The starting design is a 63-residue helical minibinder that lays its first two helices against a largely helical patch of adenylyl-sulfate kinase from Candidatus Lloydbacteria. All structures and outcomes here are model predictions, so experiments might tell a different story.

Target sequence: MGTVLWLTGLSGSGKTALAEALKKTYEAKGKRVYILDGDAVRQKDARPLGFSREDIRENNRRIALLAKEKKNEHDLIFIPVIAPFAEDRMRSREIIGNSFFEVFVDCPLAECVKRDVKGLYRAALAGNRTPLIGMDGSEVPYEMPTFPDMRVNTGRLTLEESALLVSKFLEKHAIV

Starting binder: SHSERVVRGMLAAANILRKAGFSPEEIKDIVRELAEEEGHEAQLPEFFRQYDALEAERRRRAQ

Computed backbone of the complex, before any changes:
């Protein structure tokens, strides 16, 4: 049964890059690693999901169910996902069960937007509209984790420093 | 047209930055940097014209 890291944080916080850096580290150590891409999950089902409160809840549920399944085949599952609602993160923990760690990828909103603005620029050119979760006055708030298993300050740390801290956490608290 | 689509993208990006709390001056600097990276410098004059008009209208409505 594999270990799941639920990497929650704002768009642009570095969740995906962190997951990819960790994947490289642990595959080099001979571990079977799976990255669960929430955007792919949103698009692949018979009924693609948008960004309503109900669609966000369902997307997080689908991710959690797939992660529970992937635990049978992998040593580590990294889930870079915004997951803005505390209730949804709690439900995901309940579904996934043991060996679940909530990691708060903590990057200030202004820095997240600045890091992500190139992607937002390209999406705007293509005509796509994705809500900015967590912005002041936005209809989709980000509920900051109160008691995450770990917090990593990607606003101040480099990718390499962030990955090292998460690796140390995994070695201390999980079978890796 | 291509130019109109690029300017529309710039304006959309500027609106996102505004909602995130960036000042108009910061927004212009960021959009200029993006345009330089993406090869869209030719569209900057039209972006600035439209952006300034939108900001002027927004200020007028807030009064």
């Amino acid at each position: 049964m594999g270990t799941v890291l639920w990497l929650t944080g704002l768009s642009g916080s570095g969740k995906t890059a962190l997951a990819e850096a960790l994947k490289k580290t642990y595959e080099a150590k001979g571990k079977r690693v799976y990255i669960l891409d929430g955007d792919a999950v949103r698009q692949k089902d018979a009924r693609p999901l948008g960004f309503s409160r109900e669609d966000i809840r369902e997307n997080n549920r689908r991710i959690a169910l797939l992660a529970k399944e992937k635990k049978n085949e992998h040593d580590l599952i990294f889930i870079p996902v915004i997951a803005p609602f505390a209730e949804d993160r709690m439900r995901s923990r309940e579904i996934i069960g043991n060996s679940f760690f909530e990691v708060f990828v903590d990057c200030p909103l202004a820095e997240c937007v600045k890091r992500d603005v190139k992607g937002l620029y390209r999406a705007a050119l293509a005509g796509n509209r994705t809500p900015l979760i967590g912005m002041d006055g936005s209809e989709v708030p980000y509920e900051m984790p109160t008691f995450p298993d770990m917090r990593v300050n990607t606003g101040r740390l480099t990718l390499e420093e962030s990955a090292l801290l998460v690796s140390k956490f995994l070695e201390k608290h999980a079978i890796v | 047209s291509h130019s109109e689509r690029v300017v529309r993208g710039m304006l959309a990006a500027a609106n996102i930055l505004r909602k995130a709390g960036f000042s108009p001056e910061e927004i212009k600097d960021i959009v200029r940097e993006l345009a330089e990276e993406e090869g869209h410098e030719a569209q900057l004059p039209e972006f600035f014209r439209q952006y300034d008009a939108l900001e002027a209208e927004r200020r007028r409505r807030a009064q």

Target residues in this patch are all numbered above 100, which sets them apart from the binder's. The binder's first helix runs from target Leu125, met by Arg5 and Val6, past Tyr121, Leu120 and Val117 to Val113, met by Ala20. Phe22, in the following loop, rests on Ala110 and Lys114. The second helix supplies Leu34 and salt bridges from Glu37 and Glu38 to target Lys118 and Arg122, while His40 hydrogen-bonds to Tyr121. Each step mutates the best design so far, called the reference, and is compared with it.

The first step is Arg5Ala, and the predicted effect is negative. The long arginine lies against target Leu125, whereas the alanine variant has no reliable placement on the target. That contact may help hold down this end of the helix.

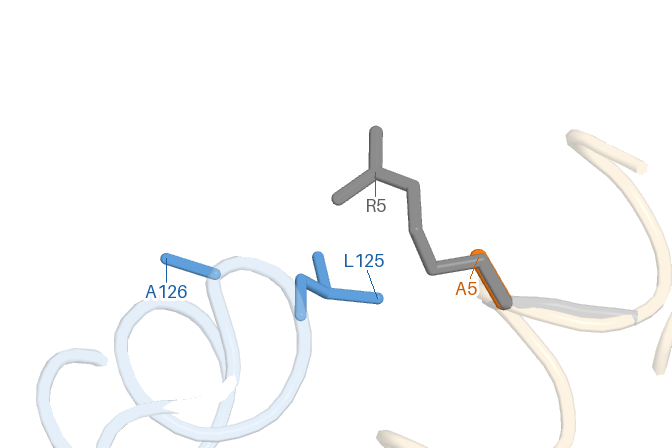
Arg5Ala, laid onto the earlier design's pose, near Leu125 and Ala126, with the old side chain gray, the new one orange and target residues blue. In every panel, a dashed line is a polar contact in that particular model; the text goes by what most predictions agree on, which may be fewer bonds.

Glu37Val scores level with the reference. Valine gives up the salt bridge to target Lys118 and only grazes that residue, while binder Ala13 picks up contact with Tyr121. The charge pair seems dispensable, but with no gain, the starting design stays.

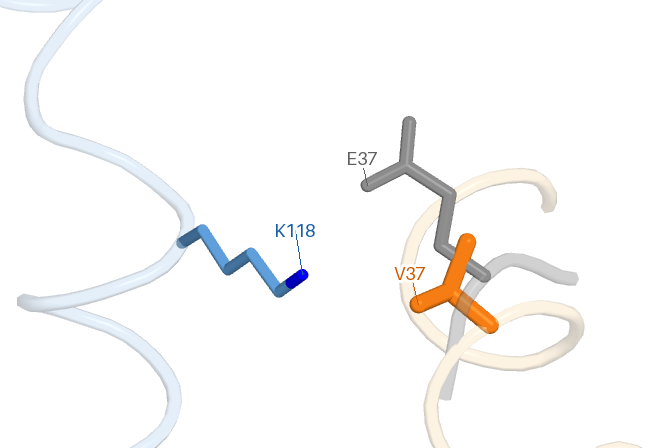
Glu37Val beside target Lys118.

With Leu34Trp and Glu38Pro together, the modelled interaction gets weaker. Leu34 had covered target Val117 and Lys118, and Glu38 had engaged Tyr121 and Arg122; now the binder's position is uncertain. Tryptophan is bulky and proline disrupts helices, so either could be responsible.

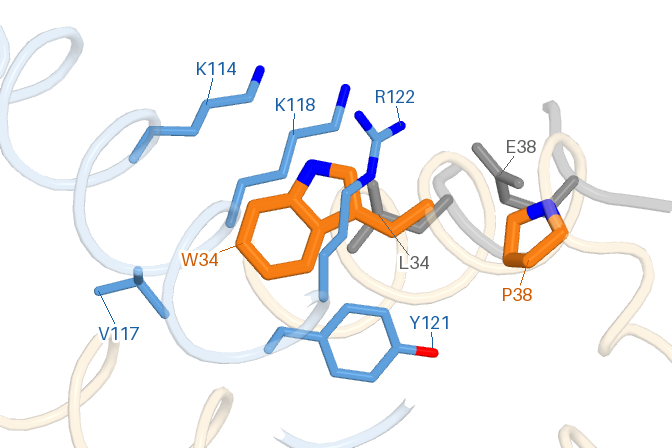
Leu34Trp and Glu38Pro with target Lys114, Val117, Lys118, Tyr121 and Arg122.

Next come Ala13Phe and Lys19Arg, which score above the reference. Alanine hardly reached target Val117 and Tyr121, but the phenyl ring settles against both and against Leu120, a natural fit for this hydrophobic surface. Where lysine only brushed the target's loop, arginine rests on Met135 and hydrogen-bonds to the backbone of Asp136 and Gly137. Binder Val6, Met10 and Ile16 lose some packing. Both mutations enter the new reference, though their shares of the gain cannot be separated.

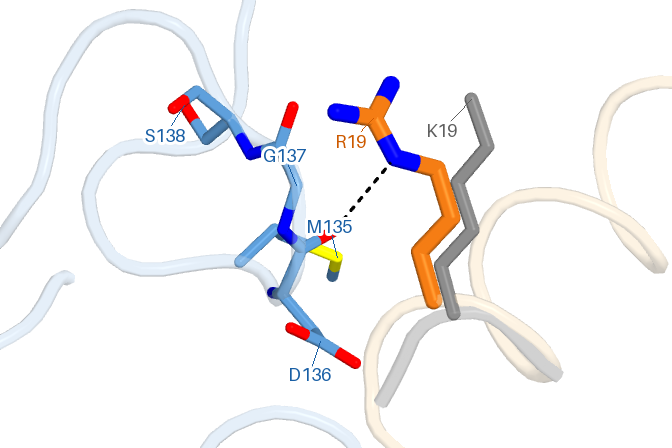
Lys19Arg with target Met135, Asp136, Gly137 and Ser138.

Phe13Gly has a strongly negative predicted effect. The ring that covered target Val117, Leu120 and Tyr121 is gone, and no dependable pose remains. Glycine probably both empties this hydrophobic site and loosens the helix.

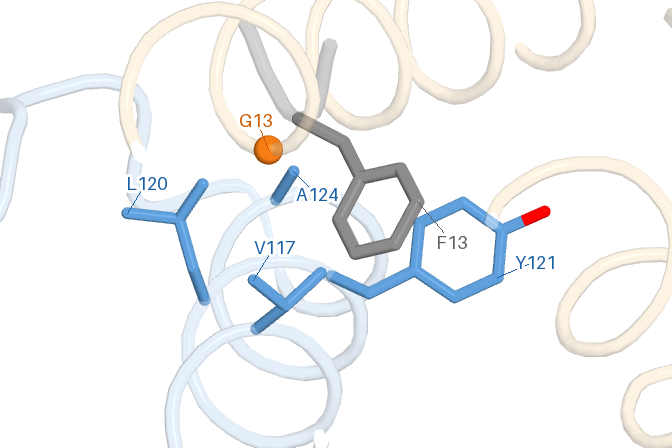
Phe13Gly with target Val117, Leu120, Tyr121 and Ala124.

Pairing Phe13Leu with Glu38Met leaves the modelled interaction about unchanged. Leucine reaches the same target residues as phenylalanine, suggesting that hydrophobic bulk matters more here than aromaticity. Methionine keeps contact with Tyr121 but loses Arg122, and binder Met10 returns to Tyr121. Neither mutation is kept.

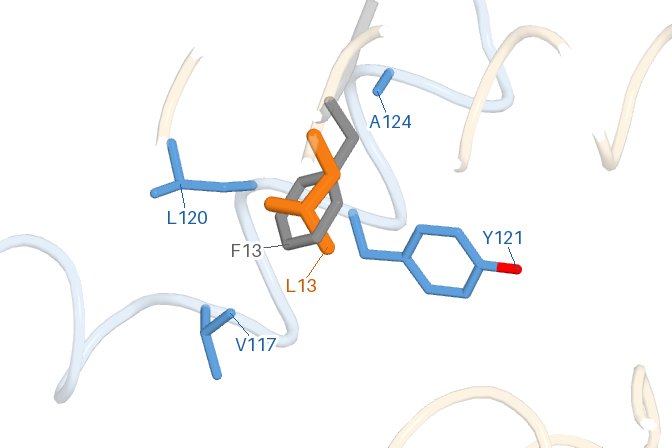
Phe13Leu with target Val117, Leu120, Tyr121 and Ala124.

Phe22Tyr makes the modelled interaction stronger. Oddly, phenylalanine sat against target Ala110 and Val113, while tyrosine only skims Val113, Lys114 and Val117. Elsewhere, binder Arg19 trades its backbone hydrogen bond with Asp136 for one with Met135, and Ala20 leaves Met135. The contacts offer no clear explanation for the gain, but Tyr22 joins the reference.

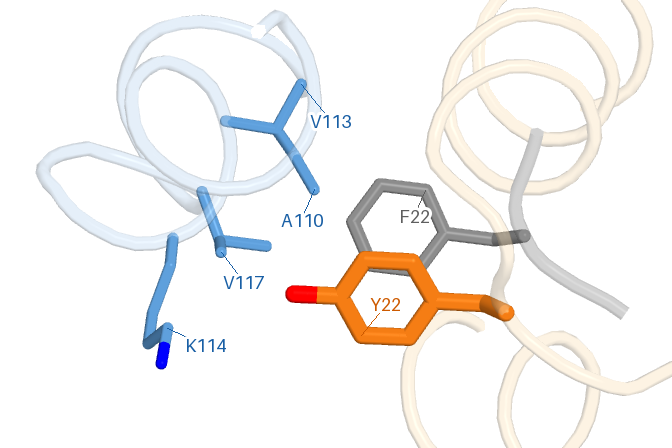
Phe22Tyr with target Ala110, Val113, Lys114 and Val117.

The combination of Arg19Pro and Ala20Leu scores far below the reference. Proline loses arginine's hold on the target loop from Met135 to Gly137 and may distort the helix. Leucine meets Leu109, Ala110 and Val113 just as alanine did, so its extra size brings no new partners. Either change could account for the drop.

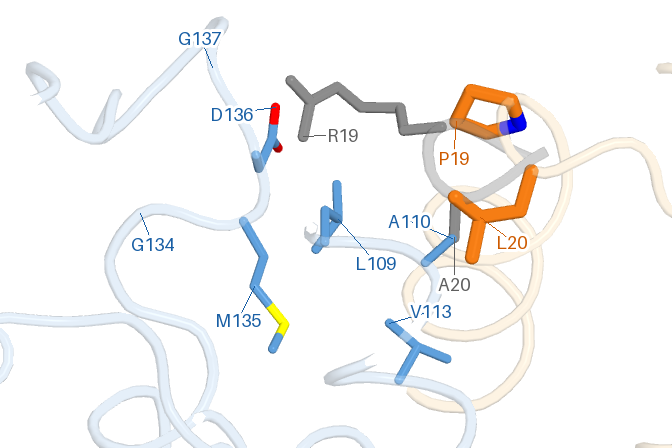
Arg19Pro and Ala20Leu with target Leu109, Ala110, Val113 and the loop from Gly134 to Gly137.

For Glu38Trp, the predicted effect is sharply negative. Glutamate lay against target Tyr121 and paired with Arg122; with tryptophan, the binder cannot be placed confidently. Since methionine was tolerated in an earlier pair, the large, rigid ring is a likelier cause than the lost charge.

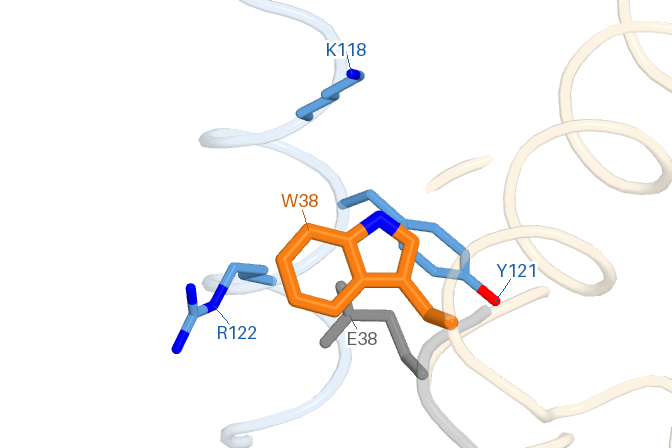
Glu38Trp with target Lys118, Tyr121 and Arg122.

Under Ile16Arg and Leu34Phe, the modelled interaction gets much weaker. Ile16 had nestled against target Leu132 and Met135, and Leu34 against Lys118 and Tyr121, but the variant finds no convincing pose. Putting a charge against hydrophobic side chains is a plausible cause, although this step alone cannot separate the mutations.

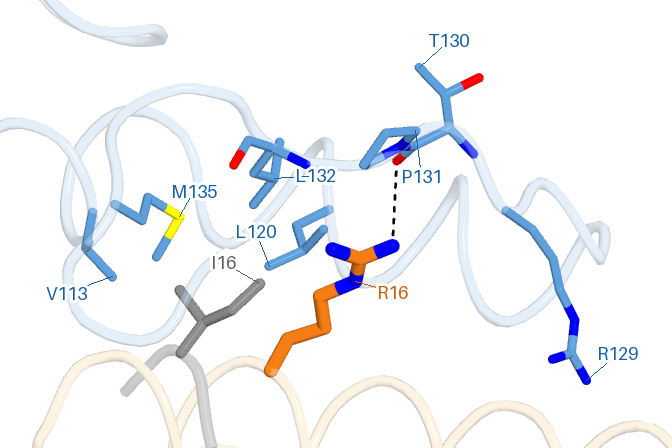
Ile16Arg among target Val113, Leu120, Arg129, Leu132 and Met135.

Ala20Tyr with Leu34Gly scores well below the reference, a large drop. The binder's placement again becomes uncertain. Tyrosine may be too big for alanine's spot against target Leu109, Ala110 and Val113, while glycine removes the side chain that covered Lys118 and Tyr121.

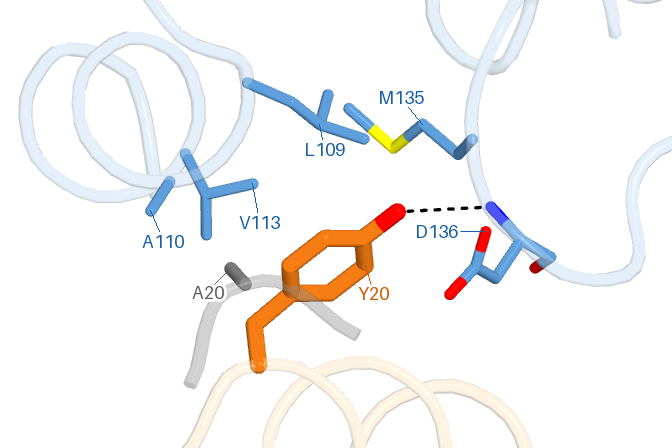
Ala20Tyr with target Leu109, Ala110, Val113, Met135 and Asp136.

The next step, Ala12Leu, has a positive predicted effect. Alanine made no consistent contact, whereas leucine reaches target Ala124, Leu132 and Asp136, apparently extending the hydrophobic interface into unused space. Binder Arg5 also gains a hydrogen bond to the backbone of Leu125, though Arg19 slips off Gly137. Leu12 is carried forward.

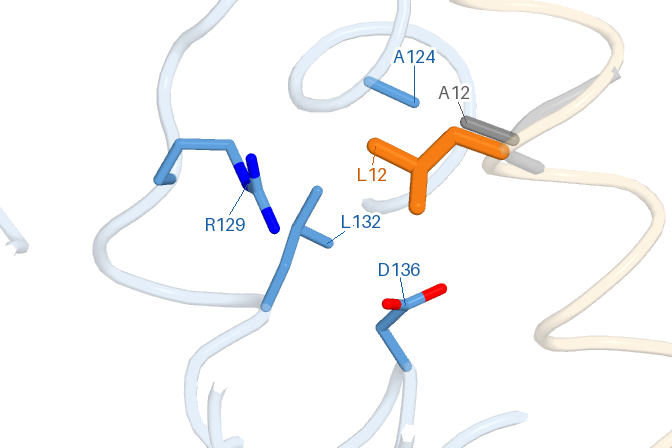
Ala12Leu with target Ala124, Arg129, Leu132 and Asp136.

Gly9Ile and Ile30Leu together weaken the modelled interaction. Isoleucine presses on target Ala124 and Leu125, which glycine scarcely touched, and position 30 stays only lightly in touch with Val117. Binder Glu37 and Glu38 gain contacts, but Val6, Leu12 and Ala20 lose theirs with Leu125, Ala124 and Val113 respectively. Bulk at position 9 may be nudging the first helix out of place.

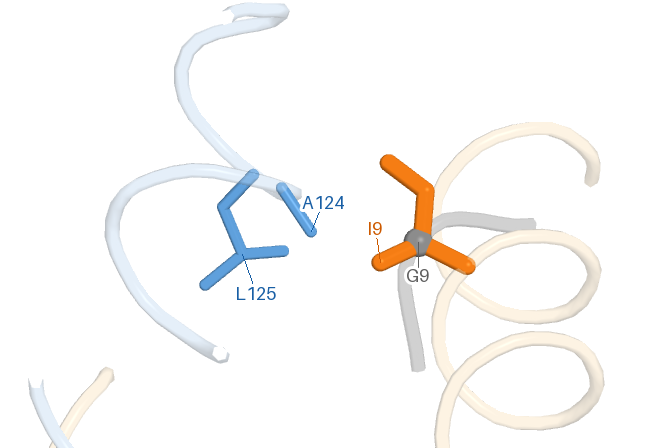
Gly9Ile with target Ala124 and Leu125.

Val6Arg plus Ala35Phe also scores below the reference. Arginine keeps valine's contact with target Leu125, and phenylalanine rests on Tyr121, which alanine hardly reached. However, binder Arg5 loses its hydrogen bond, Leu12 leaves Ala124 and Glu38 no longer lies against Arg122. The new contact seems to come at the expense of the surrounding fit.

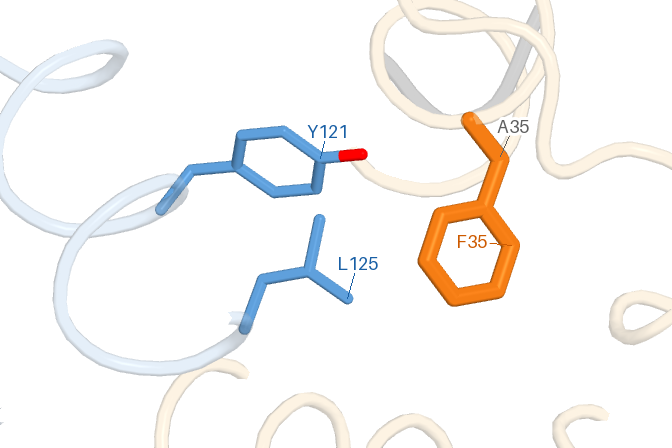
Ala35Phe with target Tyr121 and Leu125.

With Tyr22Asp and Leu34Tyr, the predicted effect is neutral. Aspartate gives up Tyr22's light touch on the target, while Tyr34 adds Val117 to leucine's partners, Lys118 and Tyr121. The changes may each be mild or may offset one another, and the reference stands.

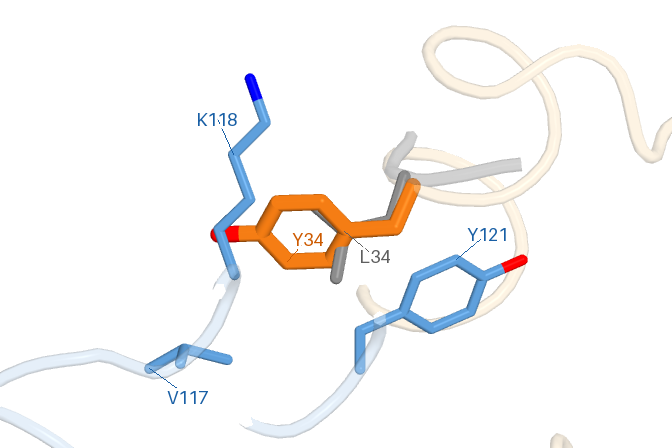
Leu34Tyr with target Val117, Lys118 and Tyr121.

Leu34Phe returns, this time with Glu38Asp, and scores about even with the reference. Phenylalanine adds contact with target Val117. The shorter aspartate loses its packing on Tyr121 and Arg122 but forms salt bridges with Lys118 and Arg122, and binder Arg5 loses its hydrogen bond. Neither mutation is adopted, but the tolerance of Phe34 here points to Ile16Arg as the likelier cause of the earlier large drop.

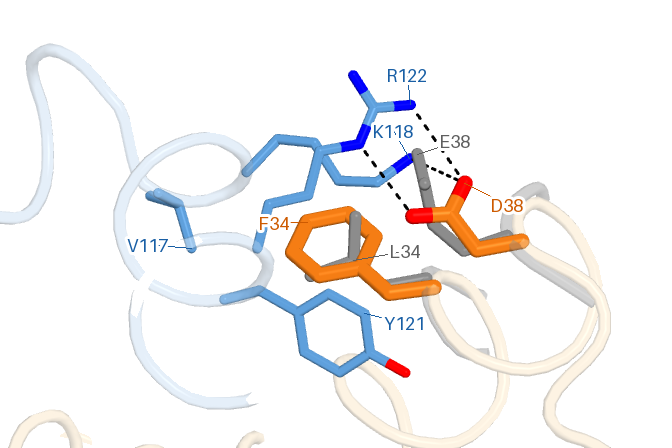
Leu34Phe and Glu38Asp with target Val117, Lys118, Tyr121 and Arg122.

After Leu34Ile, the modelled interaction is essentially the same. Isoleucine meets target Lys118 and Tyr121 as leucine does, although binder Val6 comes off Leu125. The site appears to accept either shape, and leucine stays.

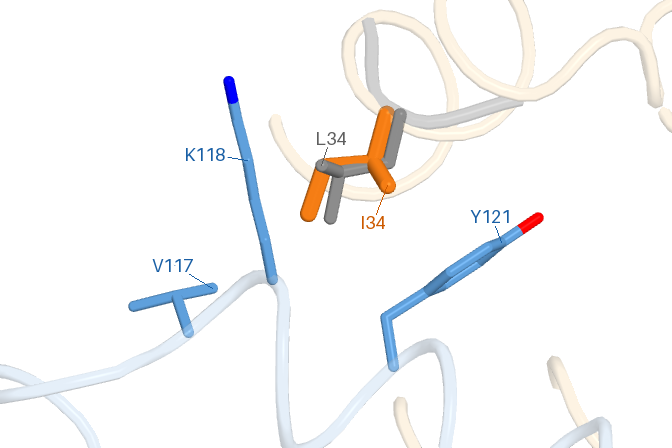
Leu34Ile with target Val117, Lys118 and Tyr121.

Ala20Met scores far below the reference. Methionine has the same target partners as alanine, Leu109, Ala110 and Val113, and distant binder Arg5 loses its hydrogen bond. The contacts alone explain little, but leucine and tyrosine here also came with large drops, suggesting that only a small side chain lets the helix sit properly.

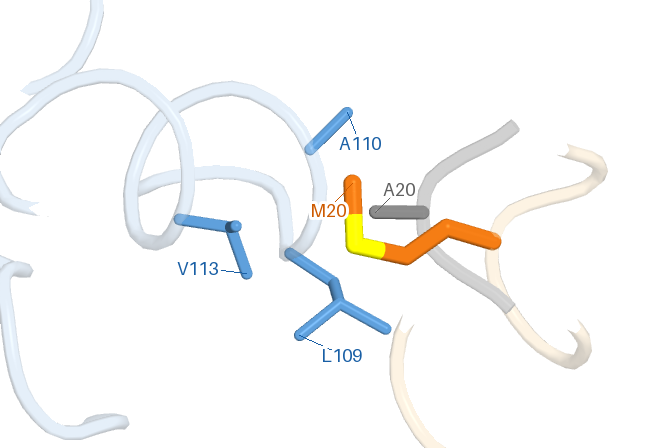
Ala20Met with target Leu109, Ala110 and Val113.

Ile30Asn brings no real change in the modelled interaction. Both side chains merely graze target Val117, so polarity here seems to matter little. Binder Arg19 and Tyr22 gain contacts with Gly137 and Val113, while Arg5 and Val6 lose theirs with Leu125. The mutation is not kept.

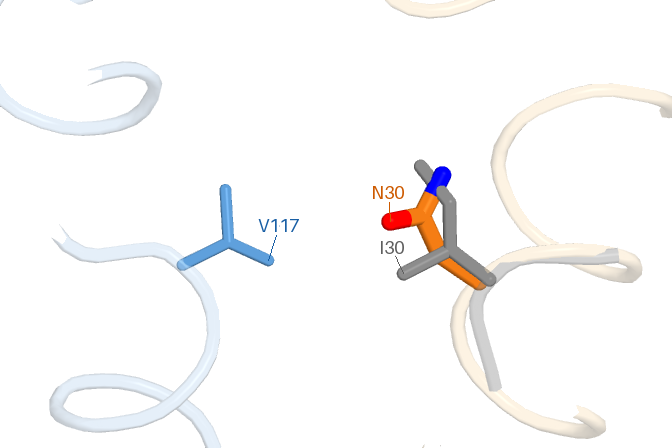
Ile30Asn beside target Val117.

The best design overall carries Ala12Leu, Ala13Phe, Lys19Arg and Phe22Tyr. It scores far above the starting design, and its interface is predicted with confidence.

Final binder: SHSERVVRGMLLFANILRRAGYSPEEIKDIVRELAEEEGHEAQLPEFFRQYDALEAERRRRAQ

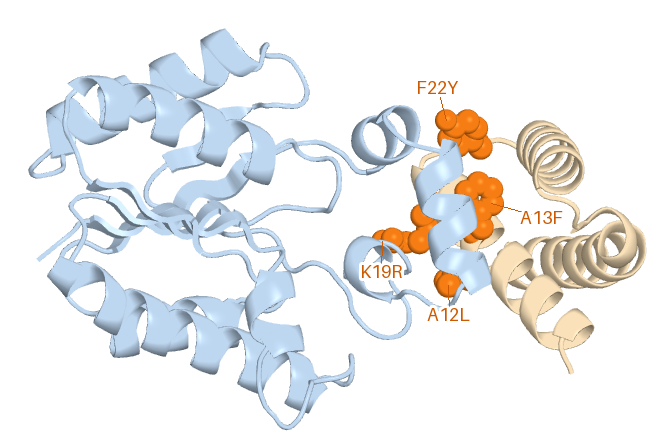
The whole final complex, with the target pale blue, the binder pale orange and side chains that differ from the start as orange spheres.

For this target, the predictions favor a hydrophobic center on the binder's first helix: leucine at 12 against Ala124 and Leu132, phenylalanine or perhaps leucine at 13 against Val117, Leu120 and Tyr121, and isoleucine at 16 against Leu132 and Met135. They favor a small alanine at 20, facing Leu109, Ala110 and Val113. Polar groups flank this center, with Arg5 reaching the backbone of Leu125, Asn15 and Arg19 hydrogen-bonding to the target's loop at Met135 and Asp136, and His40 meeting Tyr121. Tyrosine is preferred to phenylalanine at 22, for unclear reasons.

The second helix is more forgiving. Position 34 accepts leucine, isoleucine and, in paired mutations, phenylalanine or tyrosine, while the salt bridges to Lys118 and Arg122 each appear replaceable. The predictions argue most clearly against alanine at 5, glycine at 13, a larger side chain at 20 and tryptophan at 38. On the less certain evidence of paired mutations, they also disfavor a charge at 16, proline in the contact helices, tryptophan or glycine at 34, and added bulk at 6, 9 or 35.